Editing a minibinder against a Thermofilum exosome protein

The target, an exosome protein from Thermofilum or possibly one domain of it: MSRGRRVVEERPKTLWSSSTATRVELSCSAHATEDEGKVLTALLNIIPESLREQYASAVETTRTMGYHGNPITIYRLVVEGPDANEIFKHIALSLGEEDRKYIESTLSSRLERCRLYIRVSKQWAYLRRLKVYEGDDVIRIVFTLRRGRVA

The starting binder, 76 residues long: QEEIEREFYHYDPELKKVVKVILSNSGIRILGASKKDQEKIKKKLKKFYKEFLLFLKNPEKLDEKEFKKLLKKINN

Modelled complex:
């Protein structure tokens, strides 16, 4: 019987409420003249305050040369398991409605298989505000999402 | 005699800032904060610093792995 009903499958109206993250990777770069503590503060402000002390010493630091040979430092934090989902929920609650809708309306360019890519302003993150920003001075956030019943 | 230094990143929930902490026989140095904030953080770490000084008295345990175990005490 090939008469399967084409029910309009609603994509979850809230990516944020129907998805579960199993891993998150946060990263950003700093030029040699930037204040290391401020950059790390911005990075840790992405996660719930209750996790920041625990994960501060888990941030990996890599020193390298930038495109023009200028020294840069790359900070990277990888969180797996239930804490990654706590971070996902925290970001969902911290983003403004406009940014949540923007991410949802641009999912085709942000969701690759089970990975969701988000970029937020490094400057605003330092000020404890989460704002999507598509420029260069960003914190990159990559979630690995468990496939929900709706995918 | 060679001074033993250990460093780590510390997020201070009261000041809501990350600083670099450098511990040695001669004291605590704080990088990445104002002088006033450095003194506040040093006071909060005073008890941990005493444990670090005890850590230094056990030369068989002066490797990085043992220091990381000591660091977990700050977080709990």
């Amino acid at each position: 019987m090939s008469r399967g009903r084409r029910v309009v499958e609603e994509r979850p109206k809230t990516l944020w409420s129907s998805s579960t993250a199993t891993r998150v990777e946060l990263s950003c770069s700093a030029h040699a003249t930037e204040d290391e503590g401020k950059v790390l503060t911005a990075l840790l402000n992405i996660i719930p305050e209750s996790l920041r002390e625990q994960y501060a010493s888990a941030v990996e630091t890599t020193r390298t040369m930038g495109y023009h040979g200028n020294p840069i430092t790359i900070y990277r934090l990888v969180v797996e398991g239930p804490d990654a989902n706590e971070i996902f929920k925290h970001i969902a609650l911290s983003l403004g409605e406009e940014d949540r809708k923007y991410i949802e309306s641009t999912l085709s360019s942000r969701l690759e298989r089970c990975r969701l890519y988000i970029r937020v302003s490094k400057q605003w993150a330092y000020l404890r505000r989460l704002k999507v920003y598509e420029g260069d001075d960003v914190i990159r956030i990559v979630f690995t999402l468990r496939r929900g019943r709706v995918a | 005699q060679e001074e033993i230094e250990r460093e780590f990143y510390h997020y201070d929930p009261e000041l809501k800032k990350v600083v670099k902490v450098i511990l040695s026989n001669s004291g605590i140095r704080i990088l990445g904060a104002s002088k006033k904030d450095q003194e506040k953080i040093k006071k909060k770490l005073k008890k941990f610093y005493k444990e670090f000084l005890l850590f230094l008295k056990n030369p068989e345990k002066l490797d990085e792995k043992e220091f990381k175990k000591l660091l977990k005490k700050i977080n709990n």

Every structure and binding effect here is computed; nothing is measured.

The site spans helical target residues from Glu36 to Ser57, with strand and loop residues alongside. The binder meets it with Tyr9 and Tyr11 on its first strand, Pro13 in a loop, and Lys16, Val18 and Lys20 on its second strand. Each step edits the running best, initially the starting binder.

Step 1. What is the predicted binding consequence of V18K?

Result: Decline, a large one. Binder Val18 rests against target Leu40, Thr41 and Leu44, with a backbone hydrogen bond to Thr41. Lysine leaves no reliable pose, probably because a long, charged chain suits this greasy patch poorly.

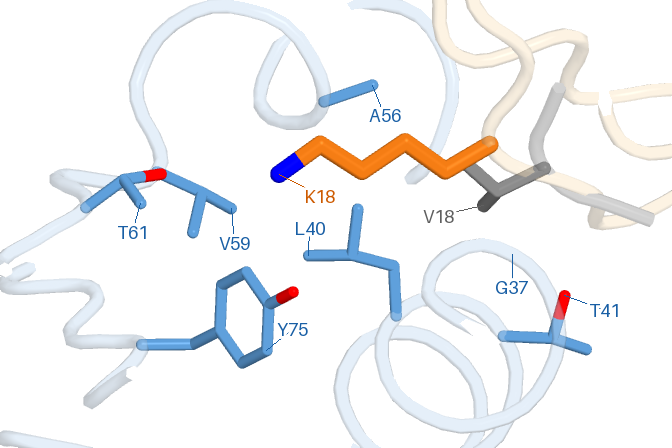
V18K overlaid on the earlier pose, with the old side chain gray, the new one orange and target residues, including Leu40 and Thr41, blue. The close-ups each come from a single predicted structure, whose polar contacts are dashed; the text goes by what most predictions agree on, which may be fewer bonds.

Step 2. Would K20Y be a predicted gain or loss for binding?

Result: A large loss. Binder Lys20 forms a salt bridge with target Glu36, despite lying near the target's positive Arg63. Tyrosine cannot supply that charge, and the pose becomes uncertain.

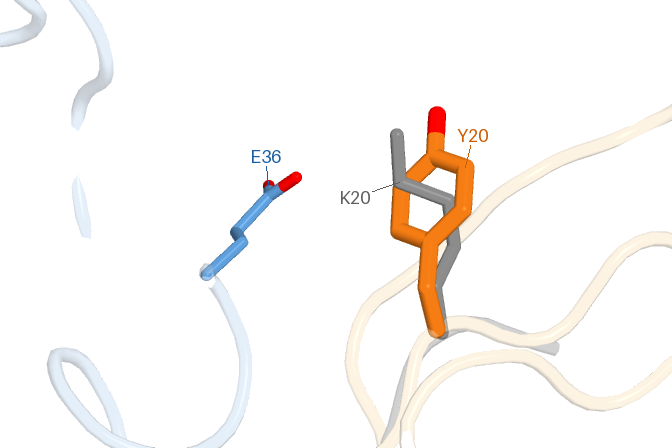
K20Y overlaid on the earlier pose, beside target Glu36.

Step 3. Are Y9Q, Y11F and P13S together predicted to harm binding?

Result: Yes, severely. Binder Tyr9 contacts target Glu36 and Leu40, Tyr11 lies against target Leu44, Arg52 and Glu53, and Pro13 also meets Glu53. Both tyrosines make hydrogen bonds. The variant has no dependable pose, and no single edit can be blamed.

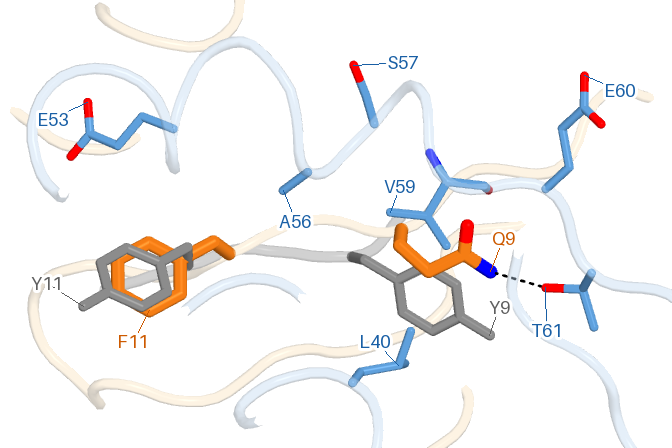
Y9Q and Y11F near target Leu40, Glu53 and Ala56.

Step 4. Which word describes the modelled effect of Y11R on binding?

Result: Decline, and a steep one. Binder Tyr11 offers a flat packing surface and a hydrogen bond to target Arg52. Arginine removes the ring and could repel Arg52, which may explain why no clear pose emerges.

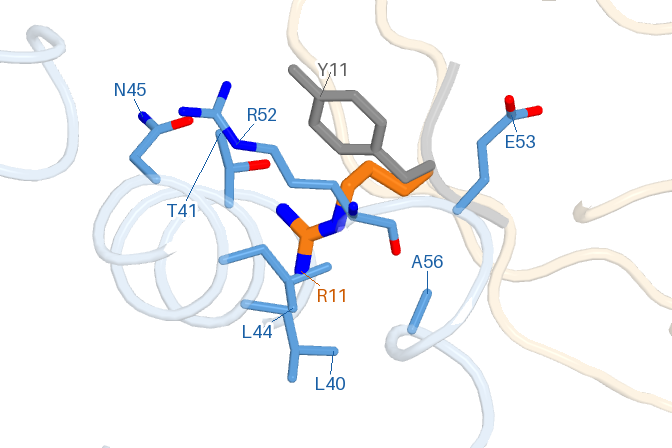
Y11R overlaid on the earlier pose, near target Leu44, Arg52 and Glu53.

Step 5. Is K20F expected to bring a gain or a loss in binding?

Result: A heavy loss. Like tyrosine, phenylalanine cannot form the salt bridge to target Glu36, and the binder's placement is again unresolved.

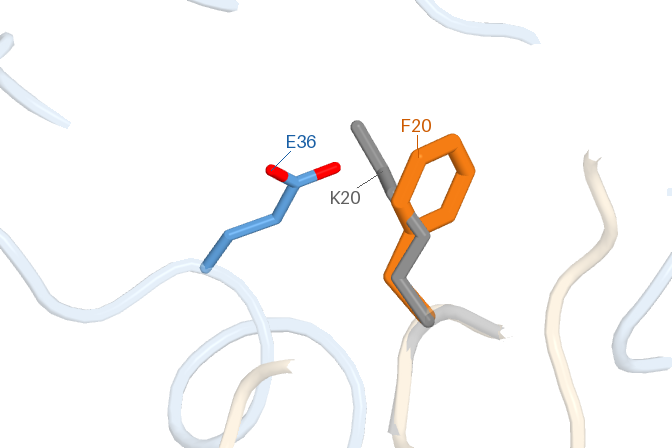
K20F overlaid on the earlier pose, beside target Glu36.

Step 6. Is V18I predicted to be harmful to binding?

Result: Yes, plainly. Isoleucine keeps valine's hydrophobic character and adds just one carbon, yet yields no trustworthy pose. Space beside target Leu40, Thr41 and Leu44 seems tight.

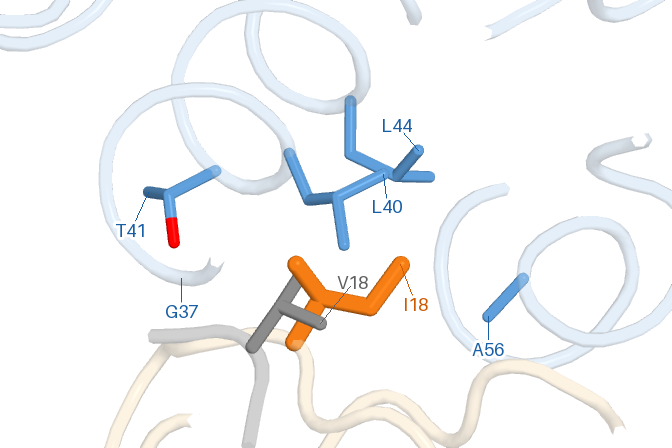
V18I near target Gly37, Leu40, Thr41 and Leu44.

Step 7. What do Y11H, K16I and V18Q together do to predicted binding?

Result: Decline, by a wide margin. The edits replace the tyrosine at target Arg52, the lysine paired with target Glu49 and the valine against target Leu40. No firm pose remains, and their effects cannot be separated.

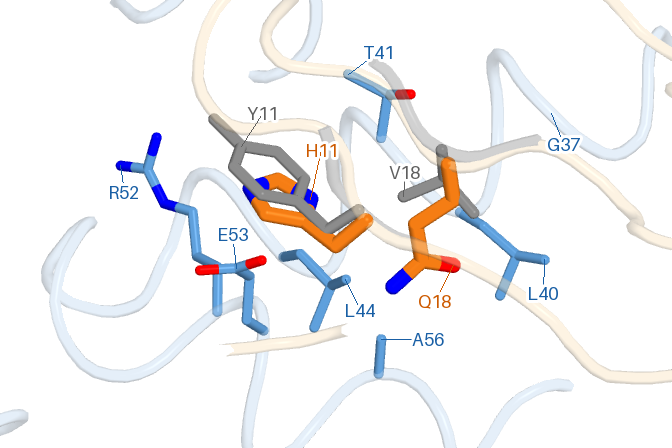
V18Q and Y11H overlaid on the earlier pose, near target Leu40, Leu44 and Arg52.

Step 8. Would V18M be a computed gain or loss for binding?

Result: A clear loss. Methionine is hydrophobic and flexible but longer than valine, and it finds no convincing pose. This again suggests limited room against the target helix.

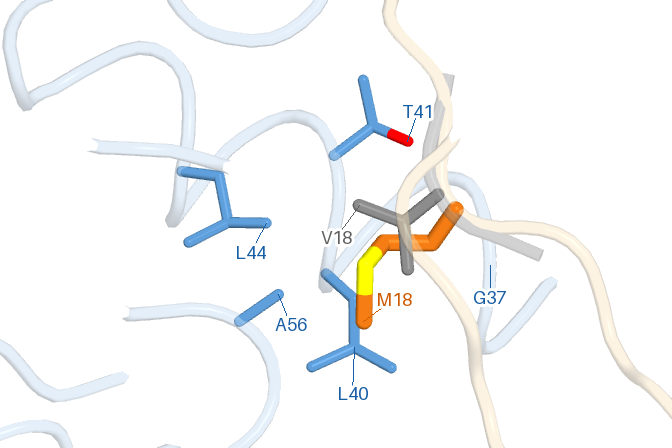
V18M near target Leu40, Thr41 and Leu44.

Step 9. Is K16Q expected to harm binding?

Result: No, it is predicted to help, and the variant becomes the running best. Binder Lys16 forms a salt bridge with target Glu49 and leans on target Arg128; glutamine only grazes these and target Thr41. Removing a positive charge near Arg128 may outweigh the lost bridge, though the contacts do not establish this.

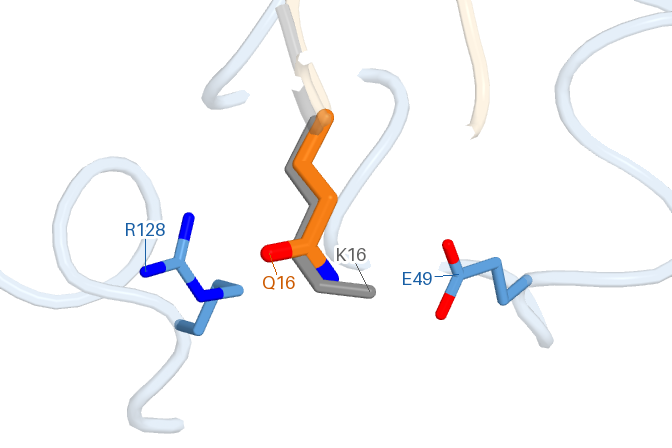
K16Q near target Glu49 and Arg128.

Step 10. What verdict sums up the predicted binding effect of K20S?

Result: Decline, a sharp one. The salt bridge to target Glu36 goes, and the pose is unsettled. Since small serine fares as poorly as the aromatic rings, missing charge is a likelier cause than bulk.

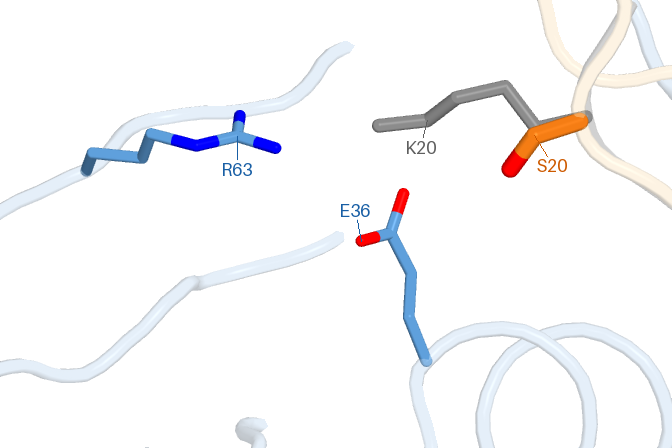
K20S overlaid on the earlier pose, near target Glu36 and Arg63.

Step 11. Would Y9V be a gain or a loss for modelled binding?

Result: Neither one, so it is set aside. Valine gives up tyrosine's hydrogen bond to target Glu36 but nestles against target Leu40, Ala56 and Val59, and its backbone bonds to that of target Ser57. Binder Glu7 and Lys68 gain salt bridges to target Arg63 and Glu60, while binder Tyr11 loses its Leu44 contact and Arg52 hydrogen bond. The trades appear to cancel.

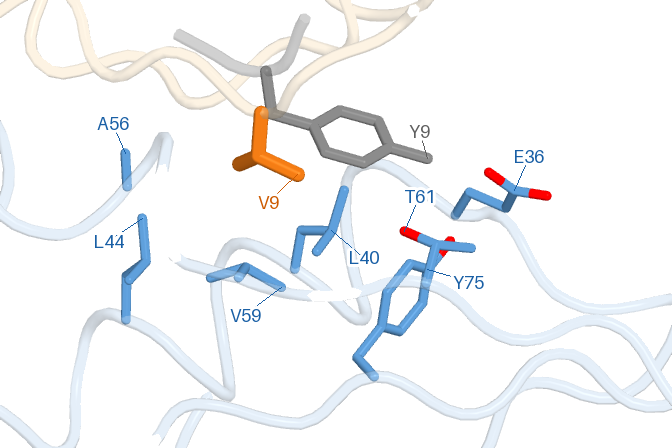
Y9V near target Glu36, Leu40, Ala56 and Val59.

Step 12. Is L31I likely to harm predicted binding?

Result: No, it looks neutral and is not kept. Neither side chain, on the binder's third strand, touches the target consistently. Binder Lys68 and Leu71 pick up contacts with target Glu60 and Ser57, without evident benefit.

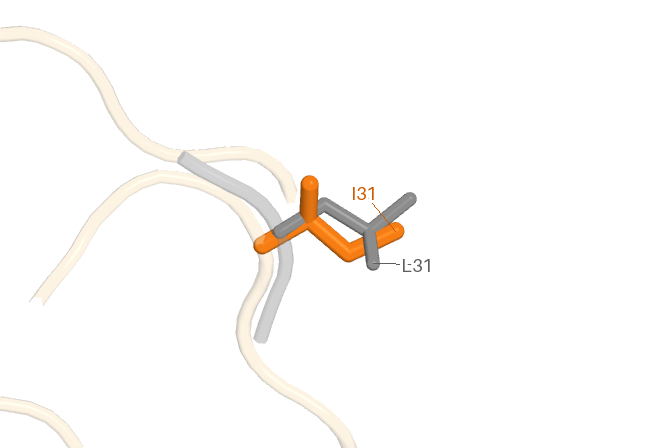
L31I, with no target residue close enough to draw.

Step 13. What is the computed binding consequence of V18A?

Result: None, so valine stays. Alanine touches target Leu40 and Thr41 and keeps the backbone hydrogen bond, but no longer reaches Leu44. The position apparently tolerates shrinking better than growing.

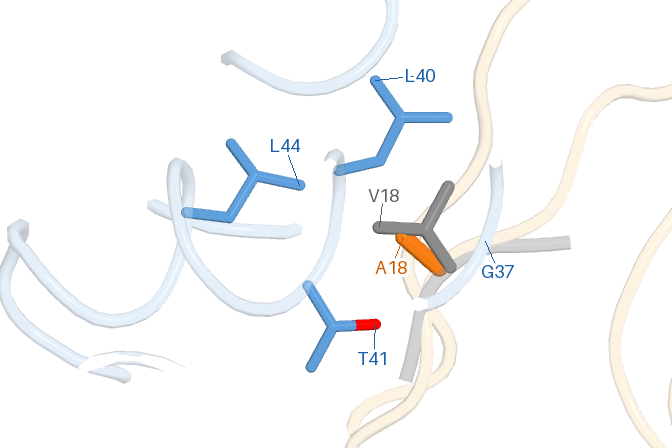
V18A near target Leu40, Thr41 and Leu44.

Step 14. Would Y9V, L31I and N75H together be a predicted gain or loss for binding?

Result: A gain, giving a new running best. Binder Val9 repeats its contacts from step 11, with the same cost to Tyr11, and Ile31 stays off the interface. In a binder loop, Asn75 only brushes target Glu53 and Gln54, whereas histidine lies against Glu53 and hydrogen bonds to its backbone. Y9V and L31I are each neutral alone, but N75H is not tested separately, so the credit belongs to the combination.

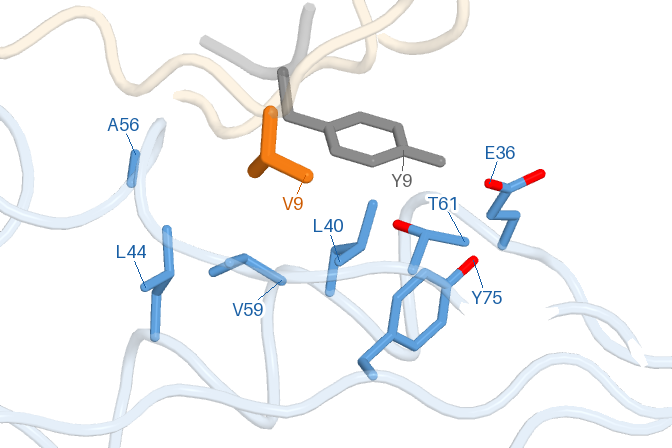
Y9V near target Leu40, Ala56 and Val59.

Step 15. Is K68E expected to be harmful to binding?

Result: Yes, clearly, so lysine stays. Lys68, on the binder's second helix, forms a salt bridge with target Glu60. Glutamate makes no lasting contact, as expected when like charges face each other.

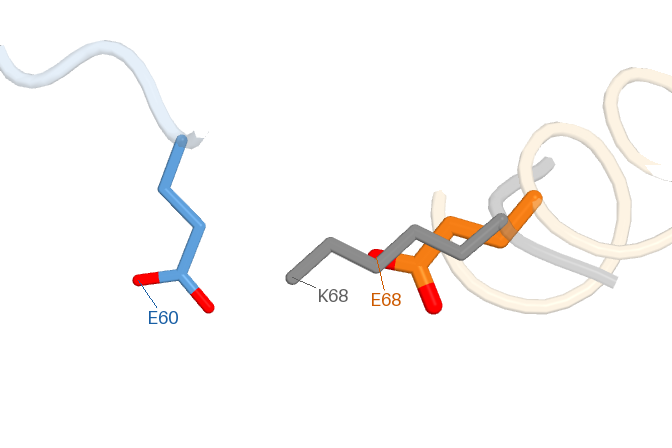
K68E beside target Glu60.

Step 16. Which word describes the predicted binding effect of V18A in the current running best?

Result: Improvement, and the edit is carried forward. Alanine sheds valine's contact with target Leu44 but makes the backbone hydrogen bond to target Thr41, which valine lacks in this design. Binder Tyr11 also regains its Leu44 contact and Arg52 hydrogen bond. The smaller residue may let the strands settle closer, so an edit that is neutral in one design can help in another.

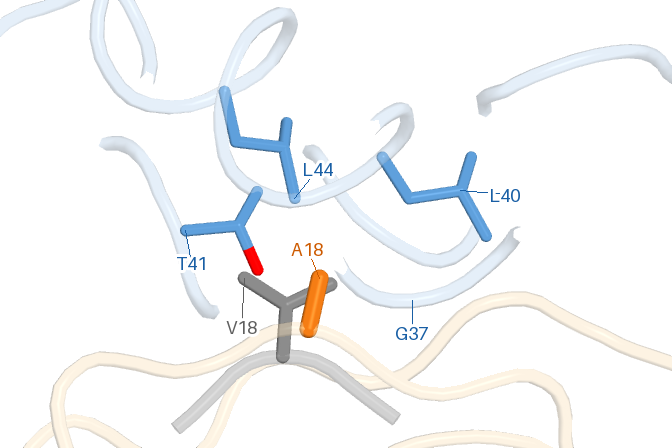
V18A near target Gly37, Leu40, Thr41 and Leu44.

Step 17. Would Q16G be a gain or a loss for predicted binding?

Result: Neither one, so glutamine stays. Glycine skims target Thr41 and Arg128 and drops the faint contact with Glu49. The glutamine side chain seems to contribute little, consistent with the earlier gain coming from removing lysine.

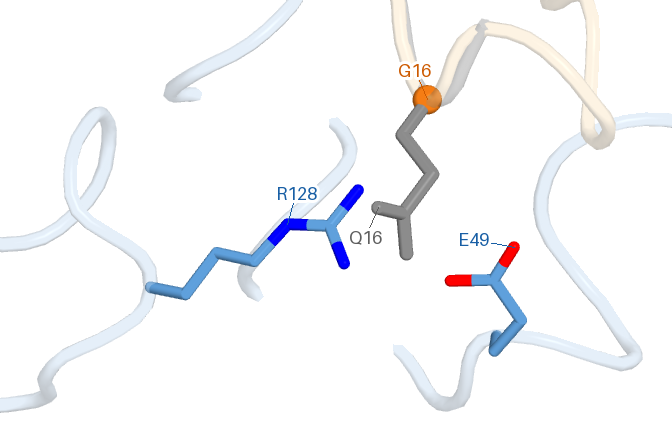
Q16G near target Glu49 and Arg128.

Step 18. Is A18E predicted to harm binding?

Result: Yes, greatly. Alanine fits against target Leu40 and Thr41, whereas glutamate leaves no credible pose. As with lysine, extra length and a buried charge are the probable causes.

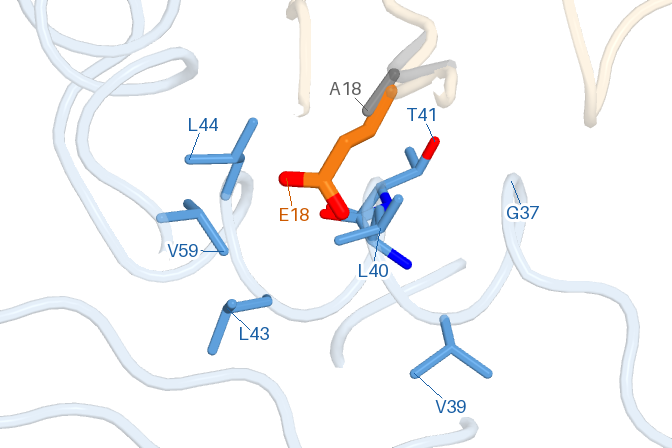
A18E overlaid on the earlier pose, near target Leu40, Thr41 and Leu44.

The overall best comes from step 16, carries Y9V, K16Q, V18A, L31I and N75H, and is predicted to bind far better than the start: QEEIEREFVHYDPELQKAVKVILSNSGIRIIGASKKDQEKIKKKLKKFYKEFLLFLKNPEKLDEKEFKKLLKKIHN

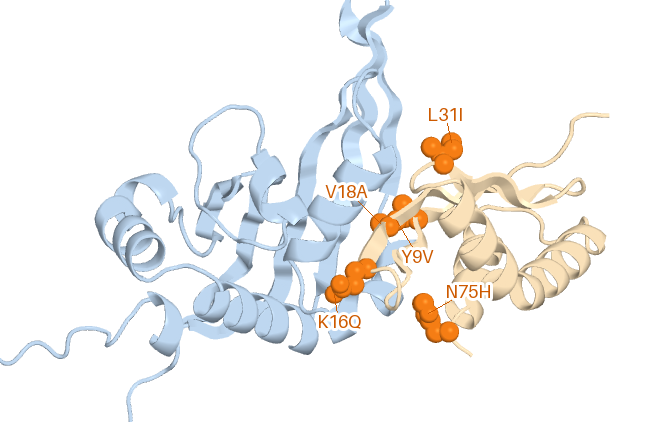
The whole final complex, with the target pale blue, the binder pale orange and side chains that differ from the start as orange spheres.

For this target, the predictions favor a compact hydrophobic center on the binder: alanine at 18 against target Leu40 and Thr41, and Tyr11 against target Leu44, Arg52 and Glu53. Valine at binder position 9 suits target Leu40, Ala56 and Val59, though alone it does no better than tyrosine.

Around that center, they favor binder Lys20 facing target Glu36 and binder Lys68 facing target Glu60. The best model also pairs binder Glu7 with target Arg63, sets binder Pro13 and His75 against target Glu53, and rests binder Leu71 on target Ser57, though none of these is tested alone. At binder position 16, uncharged glutamine or glycine is preferred to lysine.

On the binder, the predictions argue against anything charged or larger than valine at 18, arginine at 11, losing the positive charge at 20 and reversing it at 68.